The binder, an antibody Fv, covered a largely helical surface of an ABM domain-containing protein from the Bacteroidota/Chlorobiota group. The site combined an acidic patch with hydrophobic helix faces and neighbouring strands.

Target sequence: MNRILFQINYDVFPDKREEYIQTIKELESYMRSHTDHNYMVVEDKNKTNSFTEVYILKDEAEFDGMEDEMDDTIYSLTTKILSQYVVDGKTRYSTFYEVN

Starting design: VH: QVQLLESGGKLVKPGGSLRLSCAASGFTFSKRSMIWIRQAPGKGLEWISYINGSGTKIIYADSLMGRFTISRDNAKNSLYLQMNSLRTEDTAVYYCARGGGFLAALAFAPFGLEHWGQGTLVTVSS VL: DIVMTQSPLSLPVTPGEPASISCRSSQSLLYKNVANLLEWYLQKPGQSPQLLIYLAHLRVSGVPDRFSGSGSGTDFTLKISRVEAEDAGVYYCMQTLEYPYTFGGGTKVEIK

The predicted pose of the binder on its target:
Amino acid sequence: MNRILFQINYDVFPDKREEYIQTIKELESYMRSHTDHNYMVVEDKNKTNSFTEVYILKDEAEFDGMEDEMDDTIYSLTTKILSQYVVDGKTRYSTFYEVN
Amino acid sequence: QVQLLESGGKLVKPGGSLRLSCAASGFTFSKRSMIWIRQAPGKGLEWISYINGSGTKIIYADSLMGRFTISRDNAKNSLYLQMNSLRTEDTAVYYCARGGGFLAALAFAPFGLEHWGQGTLVTVSS
Amino acid sequence: DIVMTQSPLSLPVTPGEPASISCRSSQSLLYKNVANLLEWYLQKPGQSPQLLIYLAHLRVSGVPDRFSGSGSGTDFTLKISRVEAEDAGVYYCMQTLEYPYTFGGGTKVEIK
Repeated sequence: MNRILFQINYDVFPDKREEYIQTIKELESYMRSHTDHNYMVVEDKNKTNSFTEVYILKDEAEFDGMEDEMDDTIYSLTTKILSQYVVDGKTRYSTFYEVN
Repeated sequence: QVQLLESGGKLVKPGGSLRLSCAASGFTFSKRSMIWIRQAPGKGLEWISYINGSGTKIIYADSLMGRFTISRDNAKNSLYLQMNSLRTEDTAVYYCARGGGFLAALAFAPFGLEHWGQGTLVTVSS
Repeated sequence: DIVMTQSPLSLPVTPGEPASISCRSSQSLLYKNVANLLEWYLQKPGQSPQLLIYLAHLRVSGVPDRFSGSGSGTDFTLKISRVEAEDAGVYYCMQTLEYPYTFGGGTKVEIK
């Protein structure tokens, strides 16, 4: 059974950094209390305001099941981030499978 | 390369039935919602039906209630629209479109329909 | 259902000049004070529709910066700062606030 690493990378406007961090911390806290996903948010050491949301998922079933965990709170927070904080609304995705 | 290809459009008499297909490739079909949109000749676009990636959530436009059934076969990367009790006002080009992924909100994926098929013409006439 | 009303129905434009298309919704599209759930599409002659703008103001990757979306609540505008021949076609707005999703009636942009 191969674990999955899923990443969402984007750039945040410098003048929106503080609002972004407050919002992403709220999302992280909500995810921790309402889901079982191994989730974290990191910033690129060499590129200020480049953030990555990281999921480590145990299998395809957990990955496919994430749609069922979408609710109004998660949708509202992520839509706010995309609409107000992300430069050009541009995100980059990567999916990796654990090598066994 | 994302590709969507509709098929099955033809001339049908009022009261008849027809099944449309949409073949998908170039993406993980089971992780994307799918939508049917139609356009009567010389008219605007009409959103008609939605199905989520797993097929557990289905929505229809009110005007079509009870006559059309959307379904998908994720093993065959195929989307379907079963149309029954056809009327002349159902005459249109029918498009399939790829909707948001199951991670749309988490992934900040575009909320729009970026990929459309070329359409298939359904004509309902005596 | 949310009714989407576009104006004008037809918009002849000289190449190089600006164009402005209006879309009005029967109820506010502002979702939880965070974003307006409105999209803009272009259907060029003989083609399938293509997405230009989502969340009222965000351009899809590859859409030229001469296209811009604005507005909030019930009133939205798509602007083309300098119209080119390839911009000809029918423009549609669509709301994604609630099902069923609904399109505006379209605005035909013609190049004179």

Numbering is sequential along each chain, and residues without a chain label belong to the target. Initially, heavy-chain K31 paired with E60 and D64, CDR-H3 lay against F6, F63, M66, E67, T78 and L82, and the light chain spanned D72 to G89. All structures, gains, losses and ties described here were computed, not measured. Each candidate was built from and compared with the incumbent, the best design so far.

## Candidate 1

Heavy-chain F108Q + light-chain Y31I + V34D gave a far weaker predicted binder than the starting design. The original residues had touched T78, Y75/S76 and T79/K80/Q84, respectively. The variant could not be placed reliably, so its contacts offered no explanation.

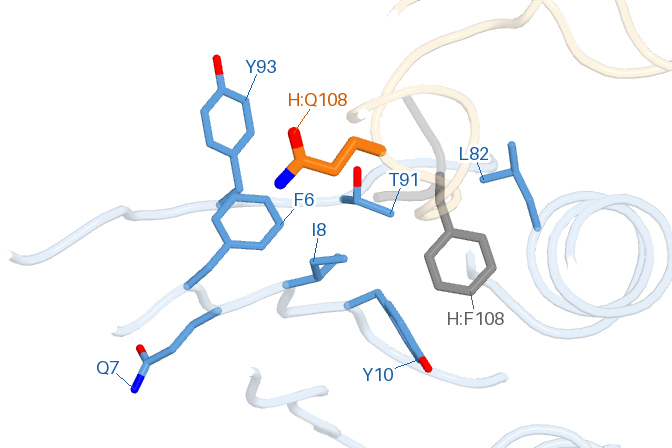
Heavy-chain F108Q is shown near I8, L82 and Y93, with the old side chain gray, the new one orange and target residues blue. Dashes in these pictures mark polar contacts in a single prediction; a bond that most other predictions lack is treated as absent in the text.

## Candidate 2

Modelling suggested that heavy-chain Y50D + light-chain Y31W + L55I loosened binding. The tryptophan kept Y75 and S76 and added T79, but the isoleucine only grazed L82 and S83, where leucine had fitted closely. The aspartate lost a marginal contact with the like-charged E67.

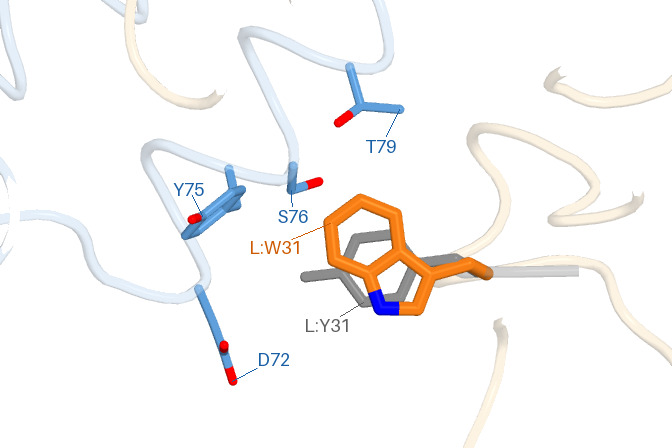
Light-chain Y31W is shown with D72, Y75, S76 and T79.

## Candidate 3

Introducing heavy-chain G53N + F108I + light-chain A35L led to much looser predicted binding. The glycine had skimmed E67, the phenylalanine had rested on T78, and the alanine had bordered T79 and S83. Enlarging the two small residues may have crowded the interface, although no dependable pose emerged.

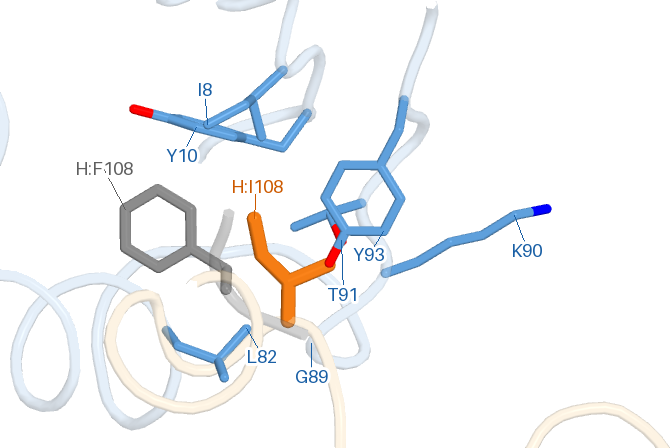
Heavy-chain F108I is superposed on the earlier pose near I8, L82 and Y93.

## Candidate 4

With heavy-chain A107T + light-chain A35S, the modelled interaction was greatly weakened. The alanines had lightly touched F6/I8 and T79/S83, respectively. Either site might have been unsuited to a larger, polar side chain, but the variant's placement was too uncertain to tell.

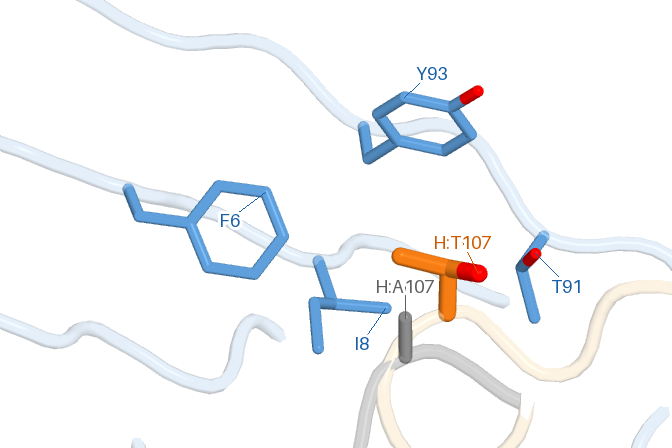
Heavy-chain A107T is shown with F6, I8, T91 and Y93.

## Candidate 5

Evaluation of heavy-chain K31R + A105G + L106P predicted better binding, and this variant became the incumbent. Arginine retained lysine's salt bridges to E60 and D64 and its contact with F63. The glycine and proline exchanged faint contacts among I8, E53, Y55 and T78 for equally faint ones with Y93. The contacts did not explain the gain, though both residues could have reshaped CDR-H3.

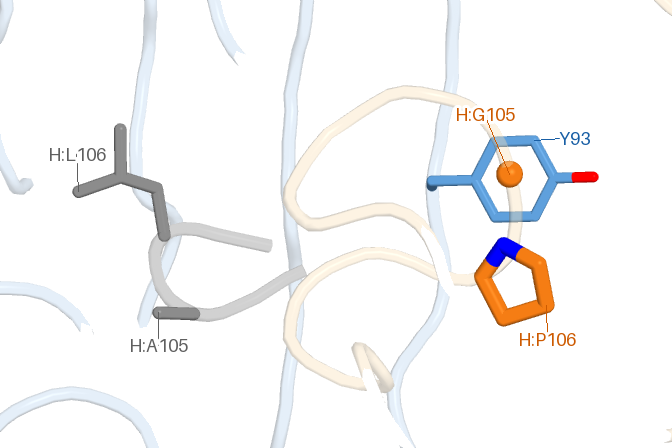
Heavy-chain A105G + L106P is shown near Y93, with the old binder superposed on the new pose.

## Candidate 6

Heavy-chain F111S + light-chain K32Y gave a weaker predicted binder than the incumbent. Serine gave up the phenylalanine's packing against Y75, T79 and L82, a plausible cost, while tyrosine settled on S76. The binder shifted, bringing heavy-chain F108 onto M70 and giving heavy-chain L103 a backbone hydrogen bond with Y93.

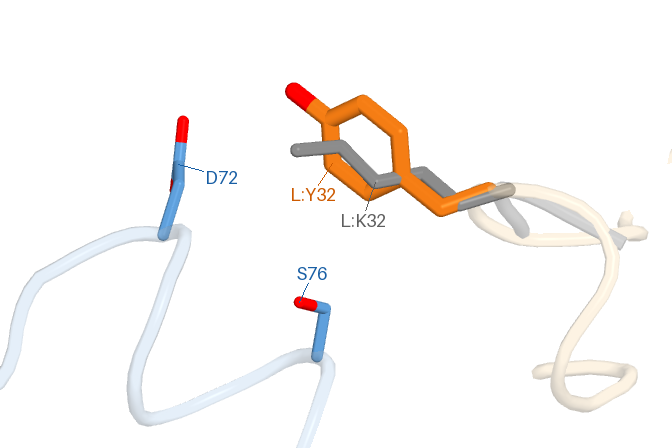
Light-chain K32Y is shown with D72 and S76.

## Candidate 7

The modelled complex suggested that heavy-chain S30W + F111I + light-chain Y31L loosened binding. Isoleucine lost Y75 and T79 and scarcely reached L82, while leucine kept Y75 but traded S76 for T79. New contacts, from the tryptophan to D64 and from heavy-chain F108 to M66 and M70, apparently did not compensate.

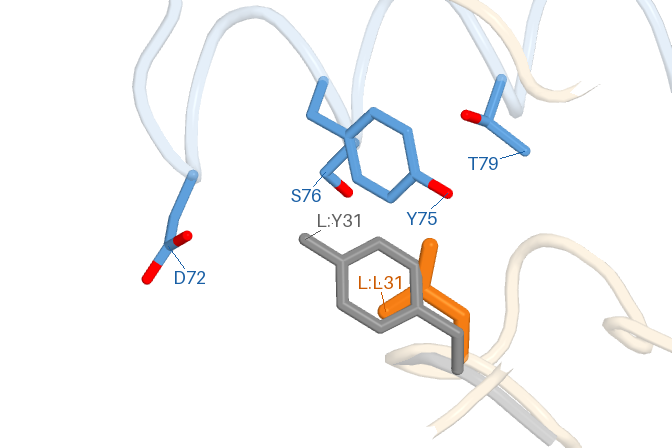
Light-chain Y31L is shown with D72, Y75, S76 and T79.

## Candidate 8

Introducing heavy-chain F102R + L103T + light-chain V34I left predicted binding about level, and the incumbent was kept. Arginine lay against Y75 rather than M70 and T78, and threonine, like the leucine before it, made only glancing contacts. Isoleucine added S76 and T79, while light-chain H57 lost a hydrogen bond to S83. Gains and losses may have cancelled.

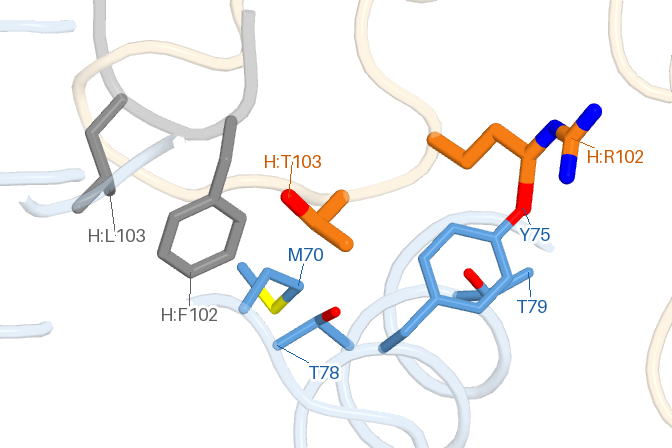
Heavy-chain F102R + L103T is shown near M70, Y75 and T78, with the old binder superposed on the new pose.

## Candidate 9

With heavy-chain S30E + light-chain A35P, the computed interaction was greatly weakened. No reliable complex was obtained. Glutamate may have repelled D64, which the serine had bordered, and proline may have distorted CDR-L1 beside T79 and S83.

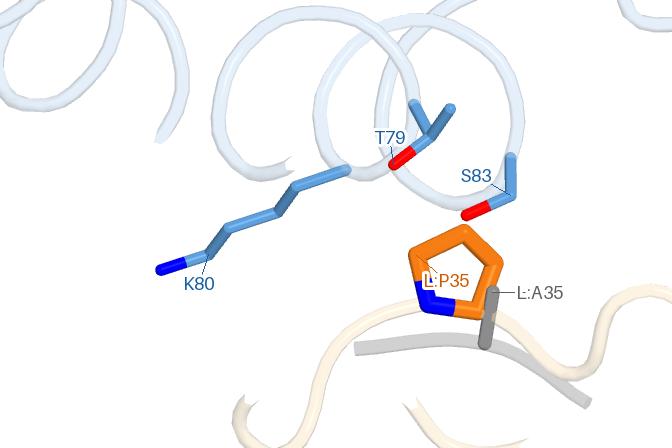
Light-chain A35P is shown with T79, K80 and S83.

## Candidate 10

Calculations on heavy-chain S30R + light-chain V34I indicated better binding, and both substitutions were carried forward. Where serine had hardly reached D64, arginine formed salt bridges with E60 and D64, adding positive charge against the acidic patch. Isoleucine kept valine's K80 contact and backbone hydrogen bond with Q84 and extended onto S76 and T79. These gains apparently outweighed losing the heavy-chain F111 contact with L82 and a light-chain H57 hydrogen bond to S83.

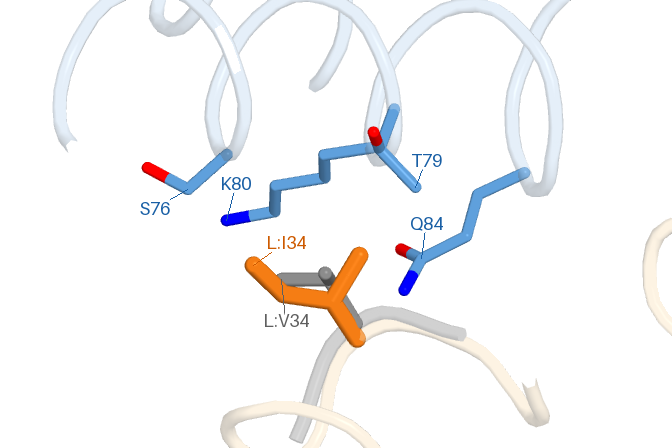
Light-chain V34I is shown with S76, T79, K80 and Q84.

## Candidate 11

Light-chain Y31I + L55V gave a weaker predicted binder. The tyrosine had hydrogen-bonded to D72 and covered Y75 and S76, whereas isoleucine merely brushed Y75. Valine lost L82 and only skimmed S83. Heavy-chain contacts also rearranged, but the shorter side chains probably fitted this helix less well.

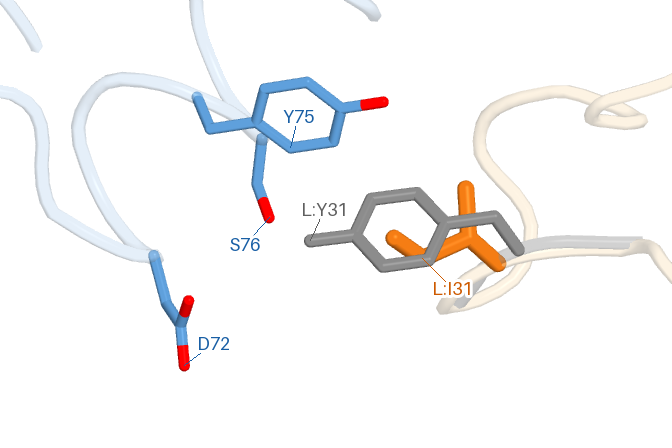
Light-chain Y31I is shown with D72, Y75 and S76.

## Candidate 12

Modelling suggested that light-chain I34V + L55W loosened binding. Valine lost S76 but gained a backbone hydrogen bond with S83, and tryptophan added T79 while keeping L82 and S83. These contacts did not clearly account for the decline.

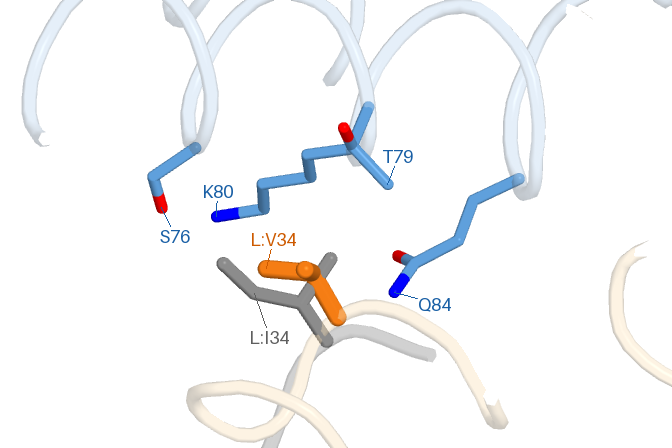
Light-chain I34V is shown with S76, T79, K80 and Q84.

## Candidate 13

Introducing heavy-chain R30S + R31K + E114A led to much looser predicted binding. Serine forfeited the salt bridges to E60 and D64, while the neighbouring lysine maintained its own. Heavy-chain position 114 made no stable target contact before or after. Reduced charge pairing was the most visible possible cause.

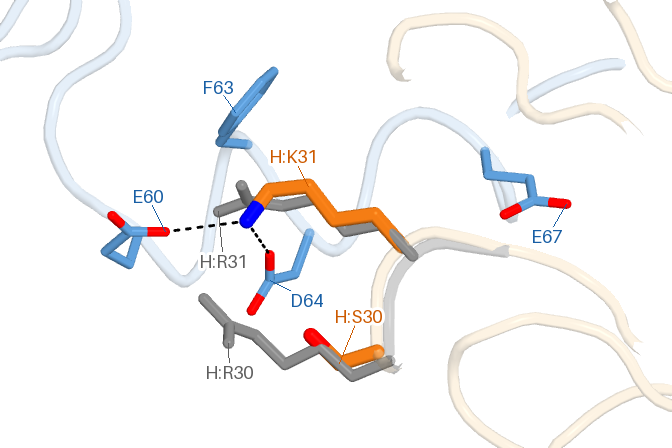
Heavy-chain R30S + R31K is shown with E60, F63, D64 and E67.

## Candidate 14

With heavy-chain T56S + F108A, the modelled interaction was roughly preserved, and the incumbent remained. Serine grazed D68 as threonine had. Alanine lost the phenylalanine's backbone hydrogen bond with Y93, while heavy-chain F111 regained L82. The removed ring therefore seemed dispensable in this background.

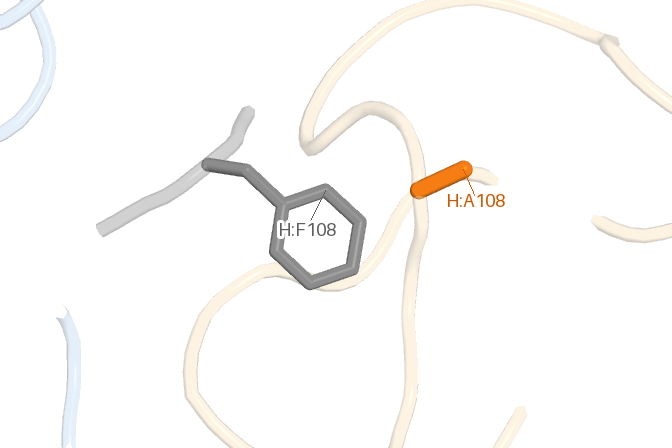
Heavy-chain F108A is shown with the old binder superposed on the new pose and no target residue near enough to draw.

## Candidate 15

Evaluation of heavy-chain R30S + R31K + F111Y predicted far poorer binding. Serine lost hold of E60 and D64, and lysine kept F63 but paired only with D64. Neither aromatic residue at heavy-chain position 111 touched the target consistently, which again pointed to the acidic patch.

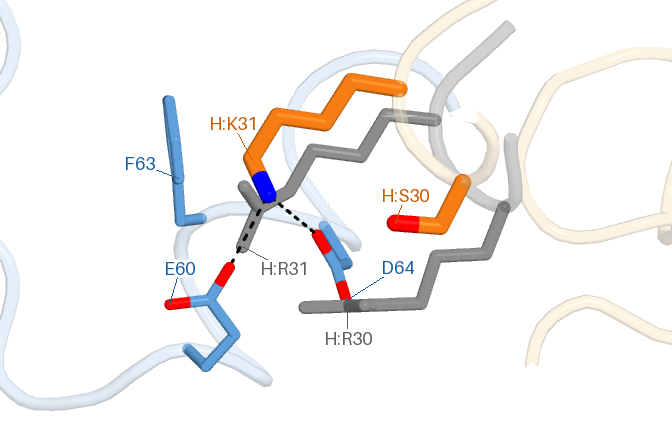
Heavy-chain R30S + R31K is shown with E60, F63 and D64.

## Candidate 16

Heavy-chain F102P + L103T + F108A gave a stronger predicted binder and replaced the incumbent. Proline sat against F6 and Y93, whereas phenylalanine had contacted M66, E67 and M70. Threonine lightly touched M66 and E67, and alanine grazed M70 instead of bonding with Y93. Elsewhere, heavy-chain S54 gained hydrogen bonds to E67 and heavy-chain F111 recovered L82. A less bulky CDR-H3 may have seated the heavy chain better, although no single substitution could be credited.

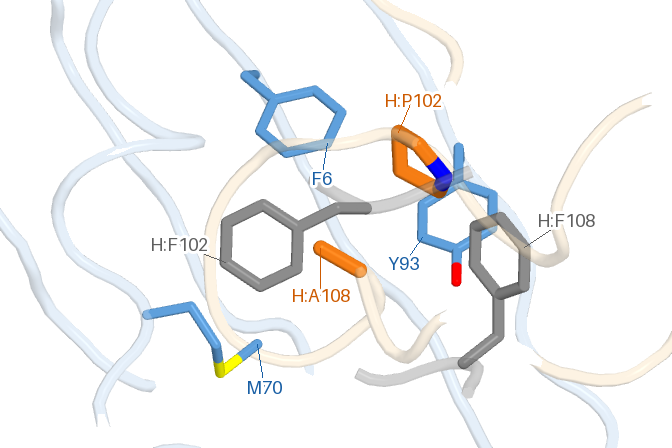
Heavy-chain F102P + F108A is shown near F6, M70 and Y93, with the old binder superposed on the new pose.

## Preferences of the target surface

Candidate 16 was the best design overall, with a confidently modelled interface and far better predicted binding than the start. It carried heavy-chain S30R + K31R + F102P + L103T + A105G + L106P + F108A and light-chain V34I.

Final design: VH: QVQLLESGGKLVKPGGSLRLSCAASGFTFRRRSMIWIRQAPGKGLEWISYINGSGTKIIYADSLMGRFTISRDNAKNSLYLQMNSLRTEDTAVYYCARGGGPTAGPAAAPFGLEHWGQGTLVTVSS VL: DIVMTQSPLSLPVTPGEPASISCRSSQSLLYKNIANLLEWYLQKPGQSPQLLIYLAHLRVSGVPDRFSGSGSGTDFTLKISRVEAEDAGVYYCMQTLEYPYTFGGGTKVEIK

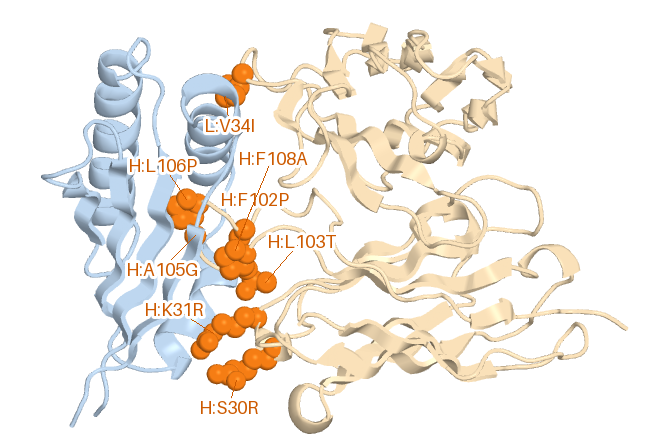
The final complex is shown with the target pale blue, the binder pale orange and the changed side chains as orange spheres.

Because substitutions were always combined, preferences at single positions remained inferences. At the acidic patch, the predictions favoured arginines at heavy-chain positions 30 and 31 against E60 and D64, with heavy-chain G53 and S54 hydrogen-bonding to E67. In CDR-H3 they favoured compact residues, with heavy-chain P102 on F6 and Y93, A104 on M66 and P106 on E53, alongside the retained heavy-chain F111 on Y75 and L82.

Along the D72–Q84 helix, the favoured set was light-chain Y31 for aromatic packing and hydrogen bonds, light-chain I34 for aliphatic contact with S76, T79 and K80, and light-chain L55 against L82 and S83. The predictions disfavoured every candidate that removed the arginine pair, enlarged light-chain A35, or replaced light-chain Y31, light-chain L55 or heavy-chain F111, even when a bigger ring reached more of the target.